The target is a cupin type-1 domain-containing protein from Chaetothyriales.

Target sequence: MSHLNRPADPFDAKAMLNLGPCSLLPPHIHPRATNYVVAISGTTMTYTIAENGTRTVSETLRSGQMTIFPHPSVHAMMNIGCANAQLISALKSDDTGTTDLANAFFGLPQNISGTVIGGGLSVAGIDGRVAPVRTASTWGPEECISACVKKGKMIKRDF

Starting binder sequence: MSELSKELFEKMQKVADDYKSGKITRDELDDKWFDIMISTFKKYGLKPKIIHFTKQQPIVDFGNEEAARKAIKVLFEVFKEI

A model of the two together, with the target as the first chain:
């Protein structure tokens, strides 16, 4: 047994990410850890924004592939396929943290967030329409949903 | 595998120390850490291929689902030492 083995806090059991068809993991940052994401199945579109002056990078992540989201980059992911996608996130830290950008922005006082997006637009109640800060994904764009429906109704139900 | 993880940790720490002391830039740090991770995957018997390399979002292909699952185990093993 290694005496130098410091108890590294293992990654949270919630490092596994299952995205239903056309599901979107909203834009977020991991403040304290670079995020290594490995795709097990499915086809997932990824978006990364590093800092002002850089472009949004879009890359498709397919089964058997890994990408890296360096902290503190903003990143989002969407299953663009009509079947479930499974990915696993390994974060290089025992305390990664997560900041969901929409929740953070619309958590500001309405006069502040409203001023930023144009003053004349109402932001009342938007914080209640943004999904809670959680691990939950949300539905992606209707274009993805419509395409999967057209291909034979890959999306079931409830909708 | 613990021995390999320890060697890897020492390499990554050396690079981090060079960055903290100002000997290398943040970009050089990220490049060196990426190279160390690629080398580590190879030492564990994986065959990573770099399909896209950008500092903002590199893409590494392990070839199939089974290899990807092994890569995940390597990542967890390495990160336990941190």
């Amino acid at each position: 047994m290694s005496h130098l083995n410091r108890p590294a806090d293992p990654f949270d059991a919630k490092a596994m990410l299952n995205l239903g068809p056309c599901s979107l993991l909203p834009p977020h940052i991991h403040p304290r850890a670079t995020n290594y994401v490995v795709a097990i199945s499915g086809t997932t579109m990824t978006y990364t924004i590093a800092e002002n002056g850089t472009r949004t990078v879009s890359e498709t992540l397919r089964s058997g592939q890994m990408t890296i989201f360096p902290h503190p980059s903003v990143h989002a992911m969407m299953n663009i396929g009509c079947a479930n996608a499974q990915l696993i996130s390994a974060l290089k830290s025992d305390d990664t943290g997560t900041t969901d950008l929409a929740n953070a922005f619309f958590g500001l006082p309405q006069n502040i967030s409203g001023t930023v997006i144009g003053g004349g637009l109402s932001v009342a109640g938007i914080d209640g329409r943004v999904a809670p800060v959680r691990t939950a994904s949300t539905w992606g764009p209707e274009e993805c949903i419509s395409a999967c429906v057209k291909k034979g109704k890959m999306i079931k139900r409830d909708f | 595998m613990s021995e390999l993880s320890k060697e890897l940790f020492e390499k990554m720490q050396k690079v981090a120390d060079d960055y903290k002391s100002g000997k290398i830039t943040r970009d050089e740090l990220d490049d060196k850490w990426f190279d160390i991770m690629i080398s580590t995957f190879k030492k564990y018997g994986l065959k990573p291929k770099i399909i896209h390399f950008t500092k903002q979002q590199p893409i590494v292909d392990f070839g199939n689902e089974e290899a990807a699952r092994k890569a995940i185990k390597v990542l967890f093993e390495v990160f336990k030492e941190i």

Every structure here is computed, and every verdict on binding is a prediction drawn from those structures, not a measurement.

Q: Our working design, the best so far, is for now the starting binder. Its V60 pairs backbone to backbone with target M66 and rests against that side chain. Is the V60→W mutant predicted to be a weaker or stronger partner?

A: Much weaker, it appears. No reliable bound arrangement emerges. Tryptophan is probably too bulky to let the two strands lie together.

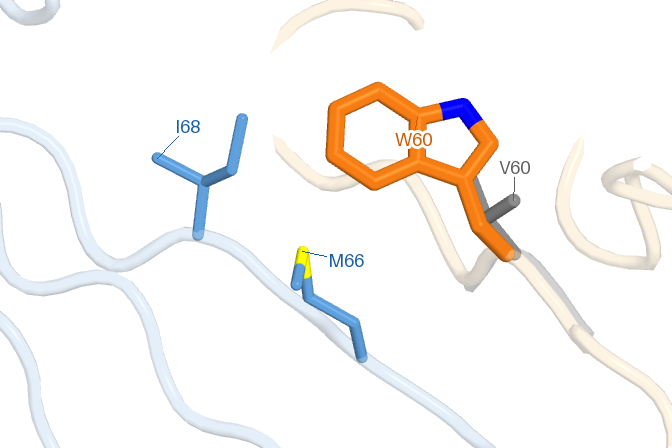
V60→W beside target M66 and I68, with the old side chain gray, the new one orange and target residues blue. Only one of the repeated predictions is pictured each time, with dashes for its possible hydrogen bonds; the text goes by what most predictions agree on, which may be fewer bonds.

Q: Binder Q57 hydrogen-bonds to target T46, T48 and T67, while I72, on the third helix, nestles against target V38, I40 and I88. Does Q57→L + I72→R improve predicted binding?

A: No, it falls steeply, and the model cannot place the binder with confidence. Leucine's side chain cannot hydrogen-bond to the threonines, and arginine brings charge to a greasy patch. Either could be responsible.

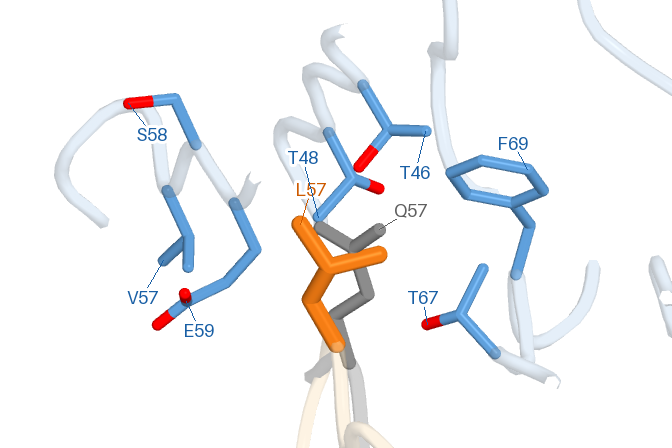
Q57→L with target T46, T48, E59, T67 and F69.

Q: Binder F76, also on the third helix, lies against target F11, I88 and A90. If we make F76→Y, do we lose predicted affinity?

A: No, it is about the same, and the working design stays. Tyrosine keeps F11 and A90, gives up I88 and hydrogen-bonds to the backbone of target S89. The gain and loss may cancel.

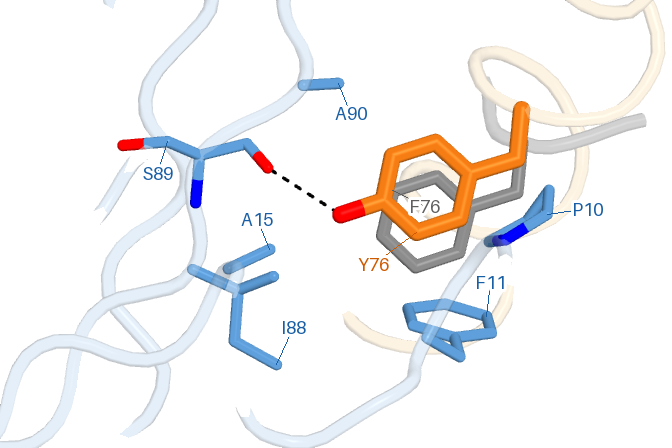
F76→Y with target F11, I88, S89 and A90.

Q: Binder M12, on the first helix, touches target K92. The loop residue F62 pairs its backbone with target G64 and leans on M66. Would M12→W + F62→D be expected to bind better or worse?

A: Far worse, with no trustworthy complex. Aspartate may be a poor neighbour for methionine, or tryptophan may crowd position 12; this mutant cannot tell us which.

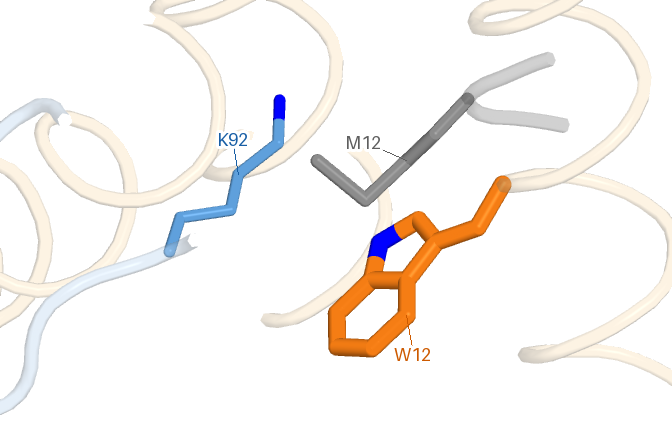
M12→W near target K92, with the mutant overlaid on the working design's pose.

Q: Binder K73 has no lasting target contact, and F76 still touches target F11, I88 and A90. Does K73→E + F76→Y make the binder less effective in the model?

A: No, more effective, and this becomes the working design. Y76 now lies against target D12 and A13, and binder M37 reaches target Y36 and M66. Since F76→Y alone changes little, the gain probably needs K73→E, by itself or in combination. Yet E73 holds no steady contact either, so the contacts leave the benefit unexplained.

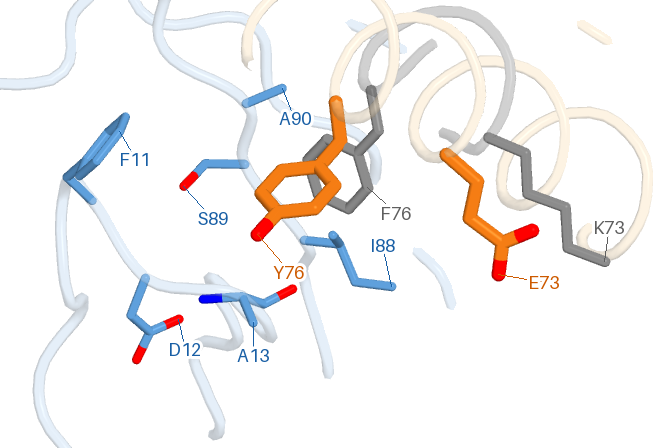
K73→E + F76→Y with target F11, D12, A13, I88, S89 and A90.

Q: Binder H52, on the first strand, hydrogen-bonds to target E59. F79, late in the third helix, sits among target Y36, A90, L91 and K92. What does H52→M + F79→Y do to predicted binding?

A: It impairs it severely. M52 loses hold of E59, and Y79 keeps only K92. The missing hydrogen bond, a hydroxyl ill suited to the pocket, or both could account for this.

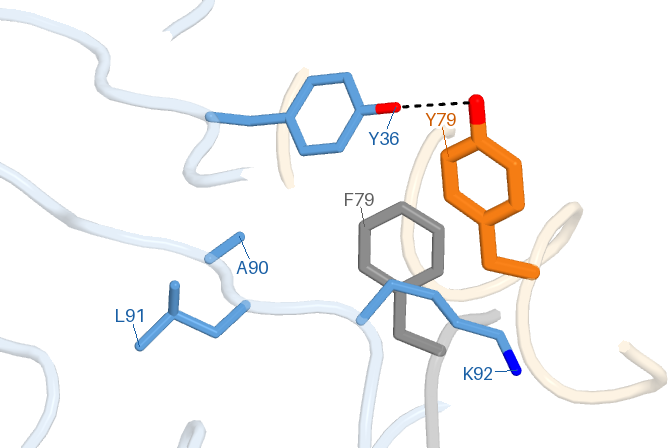
F79→Y with target Y36, A90, L91 and K92.

Q: In a binder loop, P58 makes a backbone hydrogen bond to target T67 and rests on I68. Is P58→R a weaker or stronger partner in the model?

A: Weaker, it appears. R58 bonds to the backbone of I68 instead, and binder Q56 loses its bond to target T48. Proline's rigidity may help hold this loop in position.

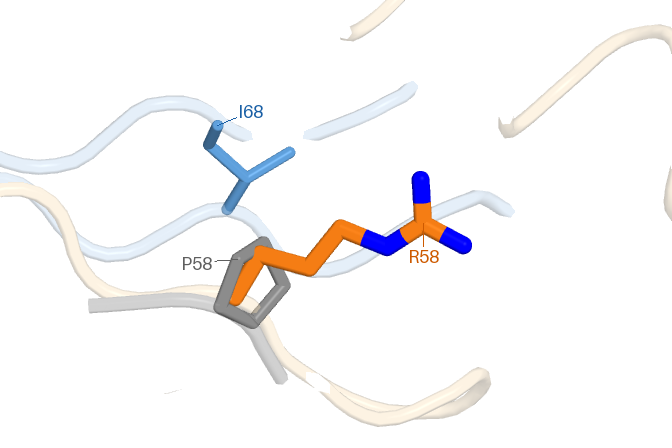
P58→R beside target I68.

Q: With binder P58 on target T67 and I68, and Y76 against target D12 and A13, does P58→R + Y76→H raise predicted binding?

A: No, it stays about the same, so neither swap is kept. R58 bonds to the I68 backbone and touches target P70, while H76 bonds to the backbone of target S89 and touches A90. Because P58→R alone does worse, histidine seems to compensate in this pairing.

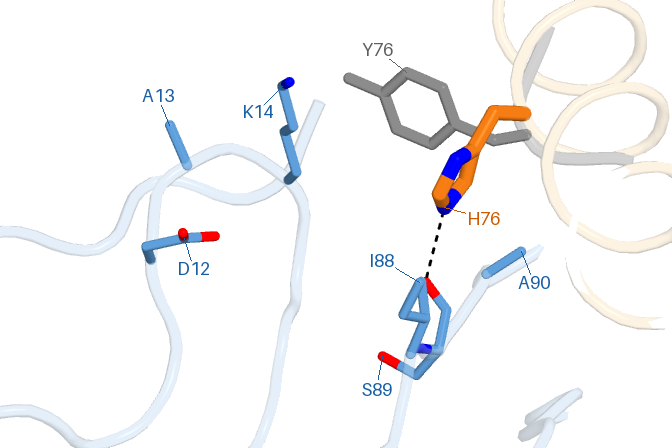
Y76→H with target D12, A13, S89 and A90.

Q: Binder F79 touches target Y36, A90, L91 and K92. If we make F79→L, do we lose predicted affinity?

A: Yes, a great deal. Leucine keeps three of those neighbours but misses L91, and binder W33 parts from target K92. Being hydrophobic seems insufficient here; the site probably needs the reach and flat face of the ring.

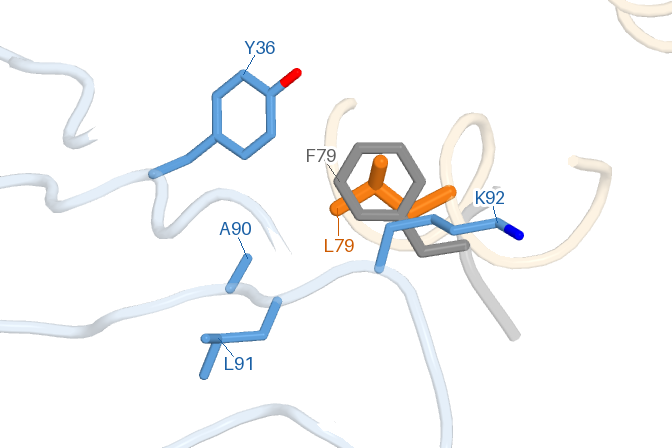
F79→L with target Y36, A90, L91 and K92.

Q: The binder's loop residue Q56 hydrogen-bonds to the backbones of target T48 and R55 and brushes A50 and V57. Would Q56→W be expected to bind better or worse than the working design?

A: Far worse. Tryptophan touches target A50 and P70 but makes neither hydrogen bond. Exposed backbone is probably better served by a slim amide than by a bulky ring.

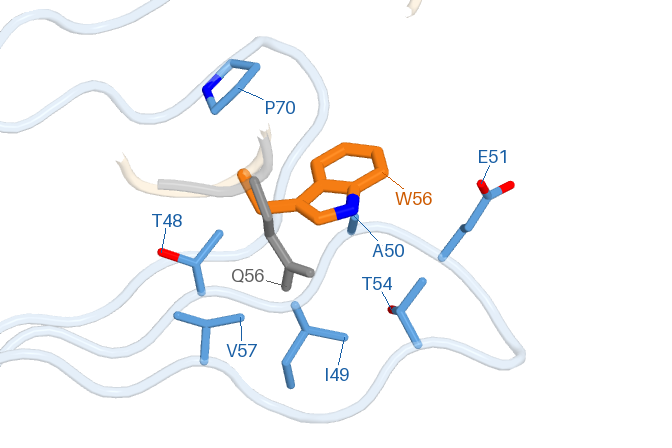
Q56→W with target T48, A50, V57 and P70.

Q: On the binder's second strand, I59 touches target E59, Q65 and T67. Does I59→V make the binder less effective in the model?

A: Yes, less effective. V59 retains only E59. Valine suits a strand well, but with one carbon fewer it seems too short to span these neighbours.

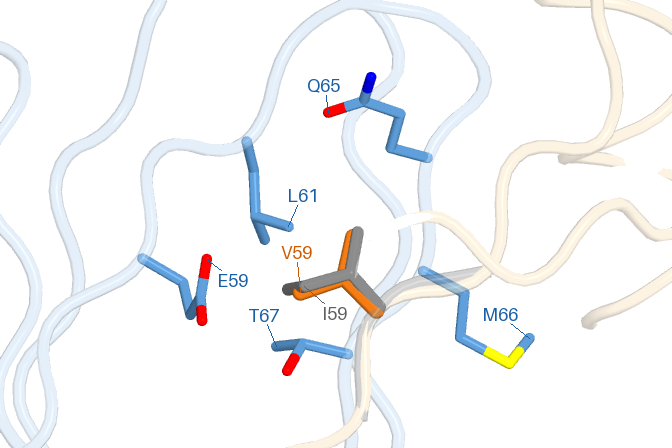
I59→V with target E59, Q65 and T67.

Q: Binder V74, on the third helix, makes no steady contact with the target. What does V74→S do to predicted binding?

A: It leaves it essentially unchanged, and the swap is not kept. Serine is equally out of contact, which probably explains the tolerance.

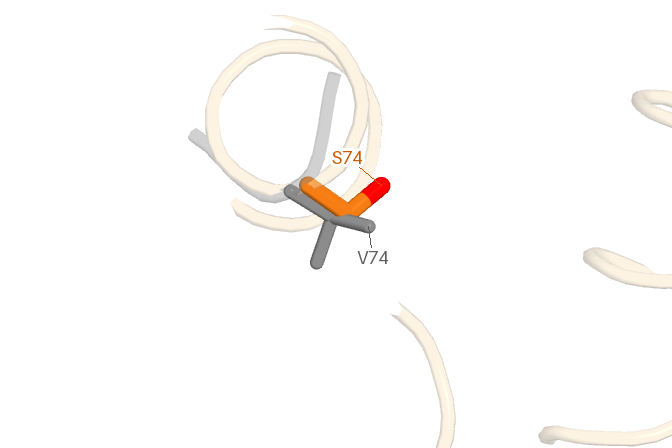
V74→S, with no target residue near enough to draw.

Q: Consider binder F79 again, among target Y36, A90, L91 and K92. Is F79→A predicted to be a weaker or stronger partner?

A: Much weaker, it appears. Alanine holds none of these contacts. Together with the leucine result, this suggests that the site must be well filled.

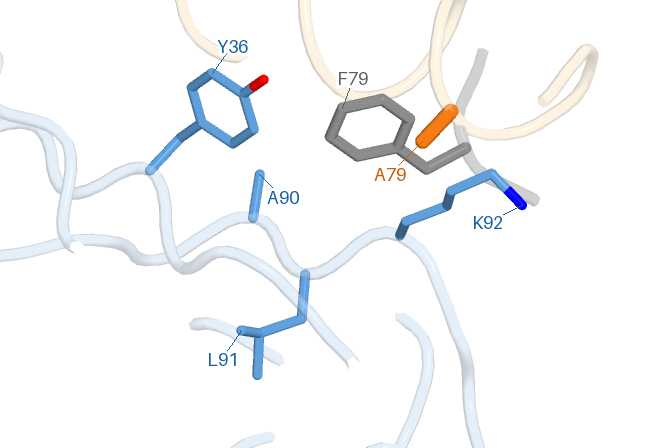
F79→A with target Y36, A90, L91 and K92.

Q: Binder D61, on the second strand, lies against target Q65 and hydrogen-bonds to it. Does D61→S improve predicted binding?

A: No, it drops sharply. Serine only grazes target G64 and Q65. Its short hydroxyl side chain apparently cannot replace a carboxylate as the partner for that glutamine.

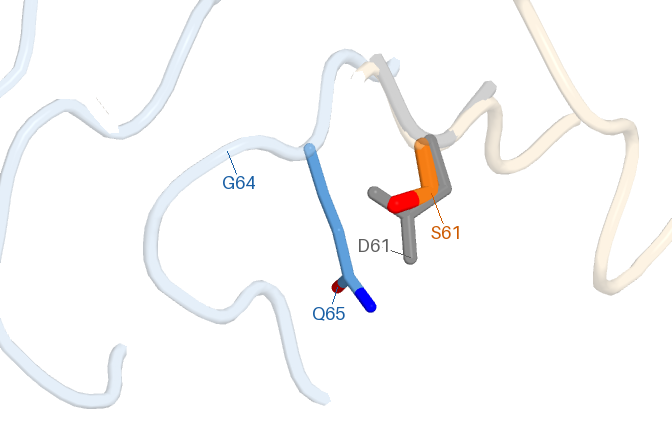
D61→S with target G64 and Q65.

Q: Binder W33, on the second helix, leans on target K92. If we make W33→D, do we lose predicted affinity?

A: No, we gain it, and this becomes the working design. D33 forms a salt bridge with K92, and binder E73 now forms another with target K14. An opposite charge seems to suit this lysine better than a large ring does.

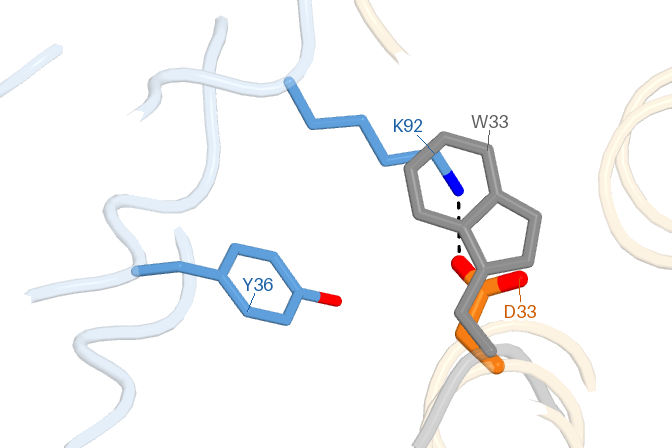
W33→D with target Y36 and K92.

Q: The binder's loop residue N64 just skims target G64. R69, on the third helix, rests on target I40 and hydrogen-bonds to Q86. Would N64→L + R69→N be expected to bind better or worse?

A: Worse than the working design. L64 remains marginal, while N69 keeps I40 but loses Q86. The shorter reach at 69 is a plausible cause, though neither swap is tried alone.

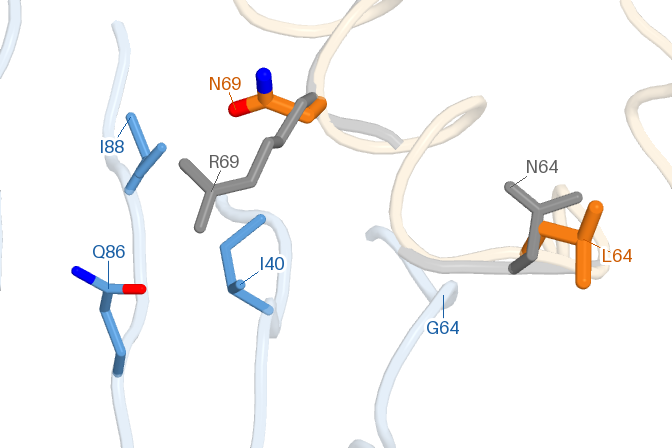
N64→L + R69→N with target I40, G64, Q86 and I88.

Q: Binder A68, on the third helix, sits against target V38 and G64. Does A68→L make the binder less effective in the model?

A: Yes, far less effective. Leucine keeps both neighbours and adds target I40, but binder E65 loses I40, I59 loses target T67, and M37 loses target M66. The larger side chain probably wedges into a tight space and shifts the binder.

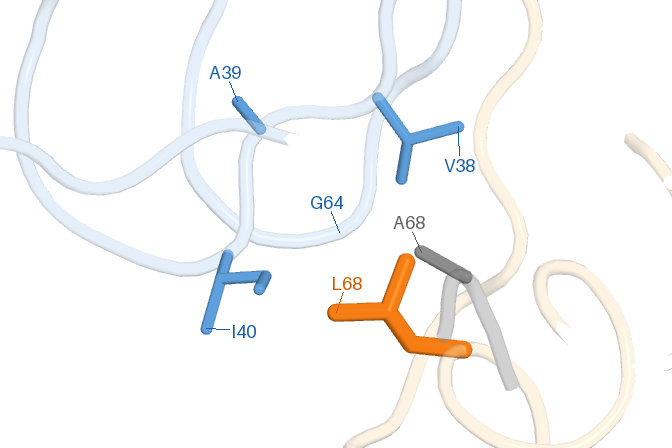
A68→L with target V38, I40 and G64.

The best design overall carries W33→D + K73→E + F76→Y. It is predicted to bind far better than the starting binder, with a confidently modelled interface.

Final binder sequence: MSELSKELFEKMQKVADDYKSGKITRDELDDKDFDIMISTFKKYGLKPKIIHFTKQQPIVDFGNEEAARKAIEVLYEVFKEI

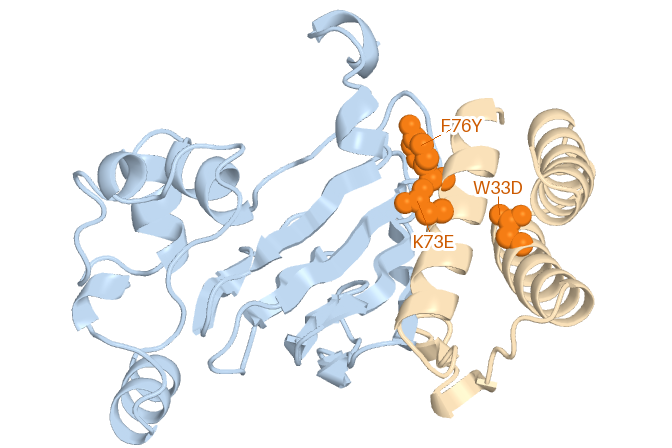
The whole final complex, with the target pale blue, the binder pale orange and the side chains that differ from the start as orange spheres.

So what does this target want? The predictions favor a binder that pairs its backbone with target G64 and M66, using a compact V60, with isoleucine at 59 and aspartate at 61 to meet target Q65. In the preceding loop, they favor glutamine at 56 for the backbones of target T48 and R55, and proline at 58. Binder H52, Q57, F62 and R69 also look worth keeping, although each is changed only alongside another swap.

Along the third helix, the predictions favor a small residue at 68 and phenylalanine at 79, filling the site among target Y36, A90, L91 and K92. Binder I72 covers the hydrophobic patch between them, though it too is never tested alone. Position 76 accepts more than one kind of ring, and 74 tolerates serine. Acidic side chains at 33 and 73 complement target K92 and K14.

What the predictions discourage is added bulk at binder positions 56, 60 and 68, and smaller side chains at 59, 61 and 79.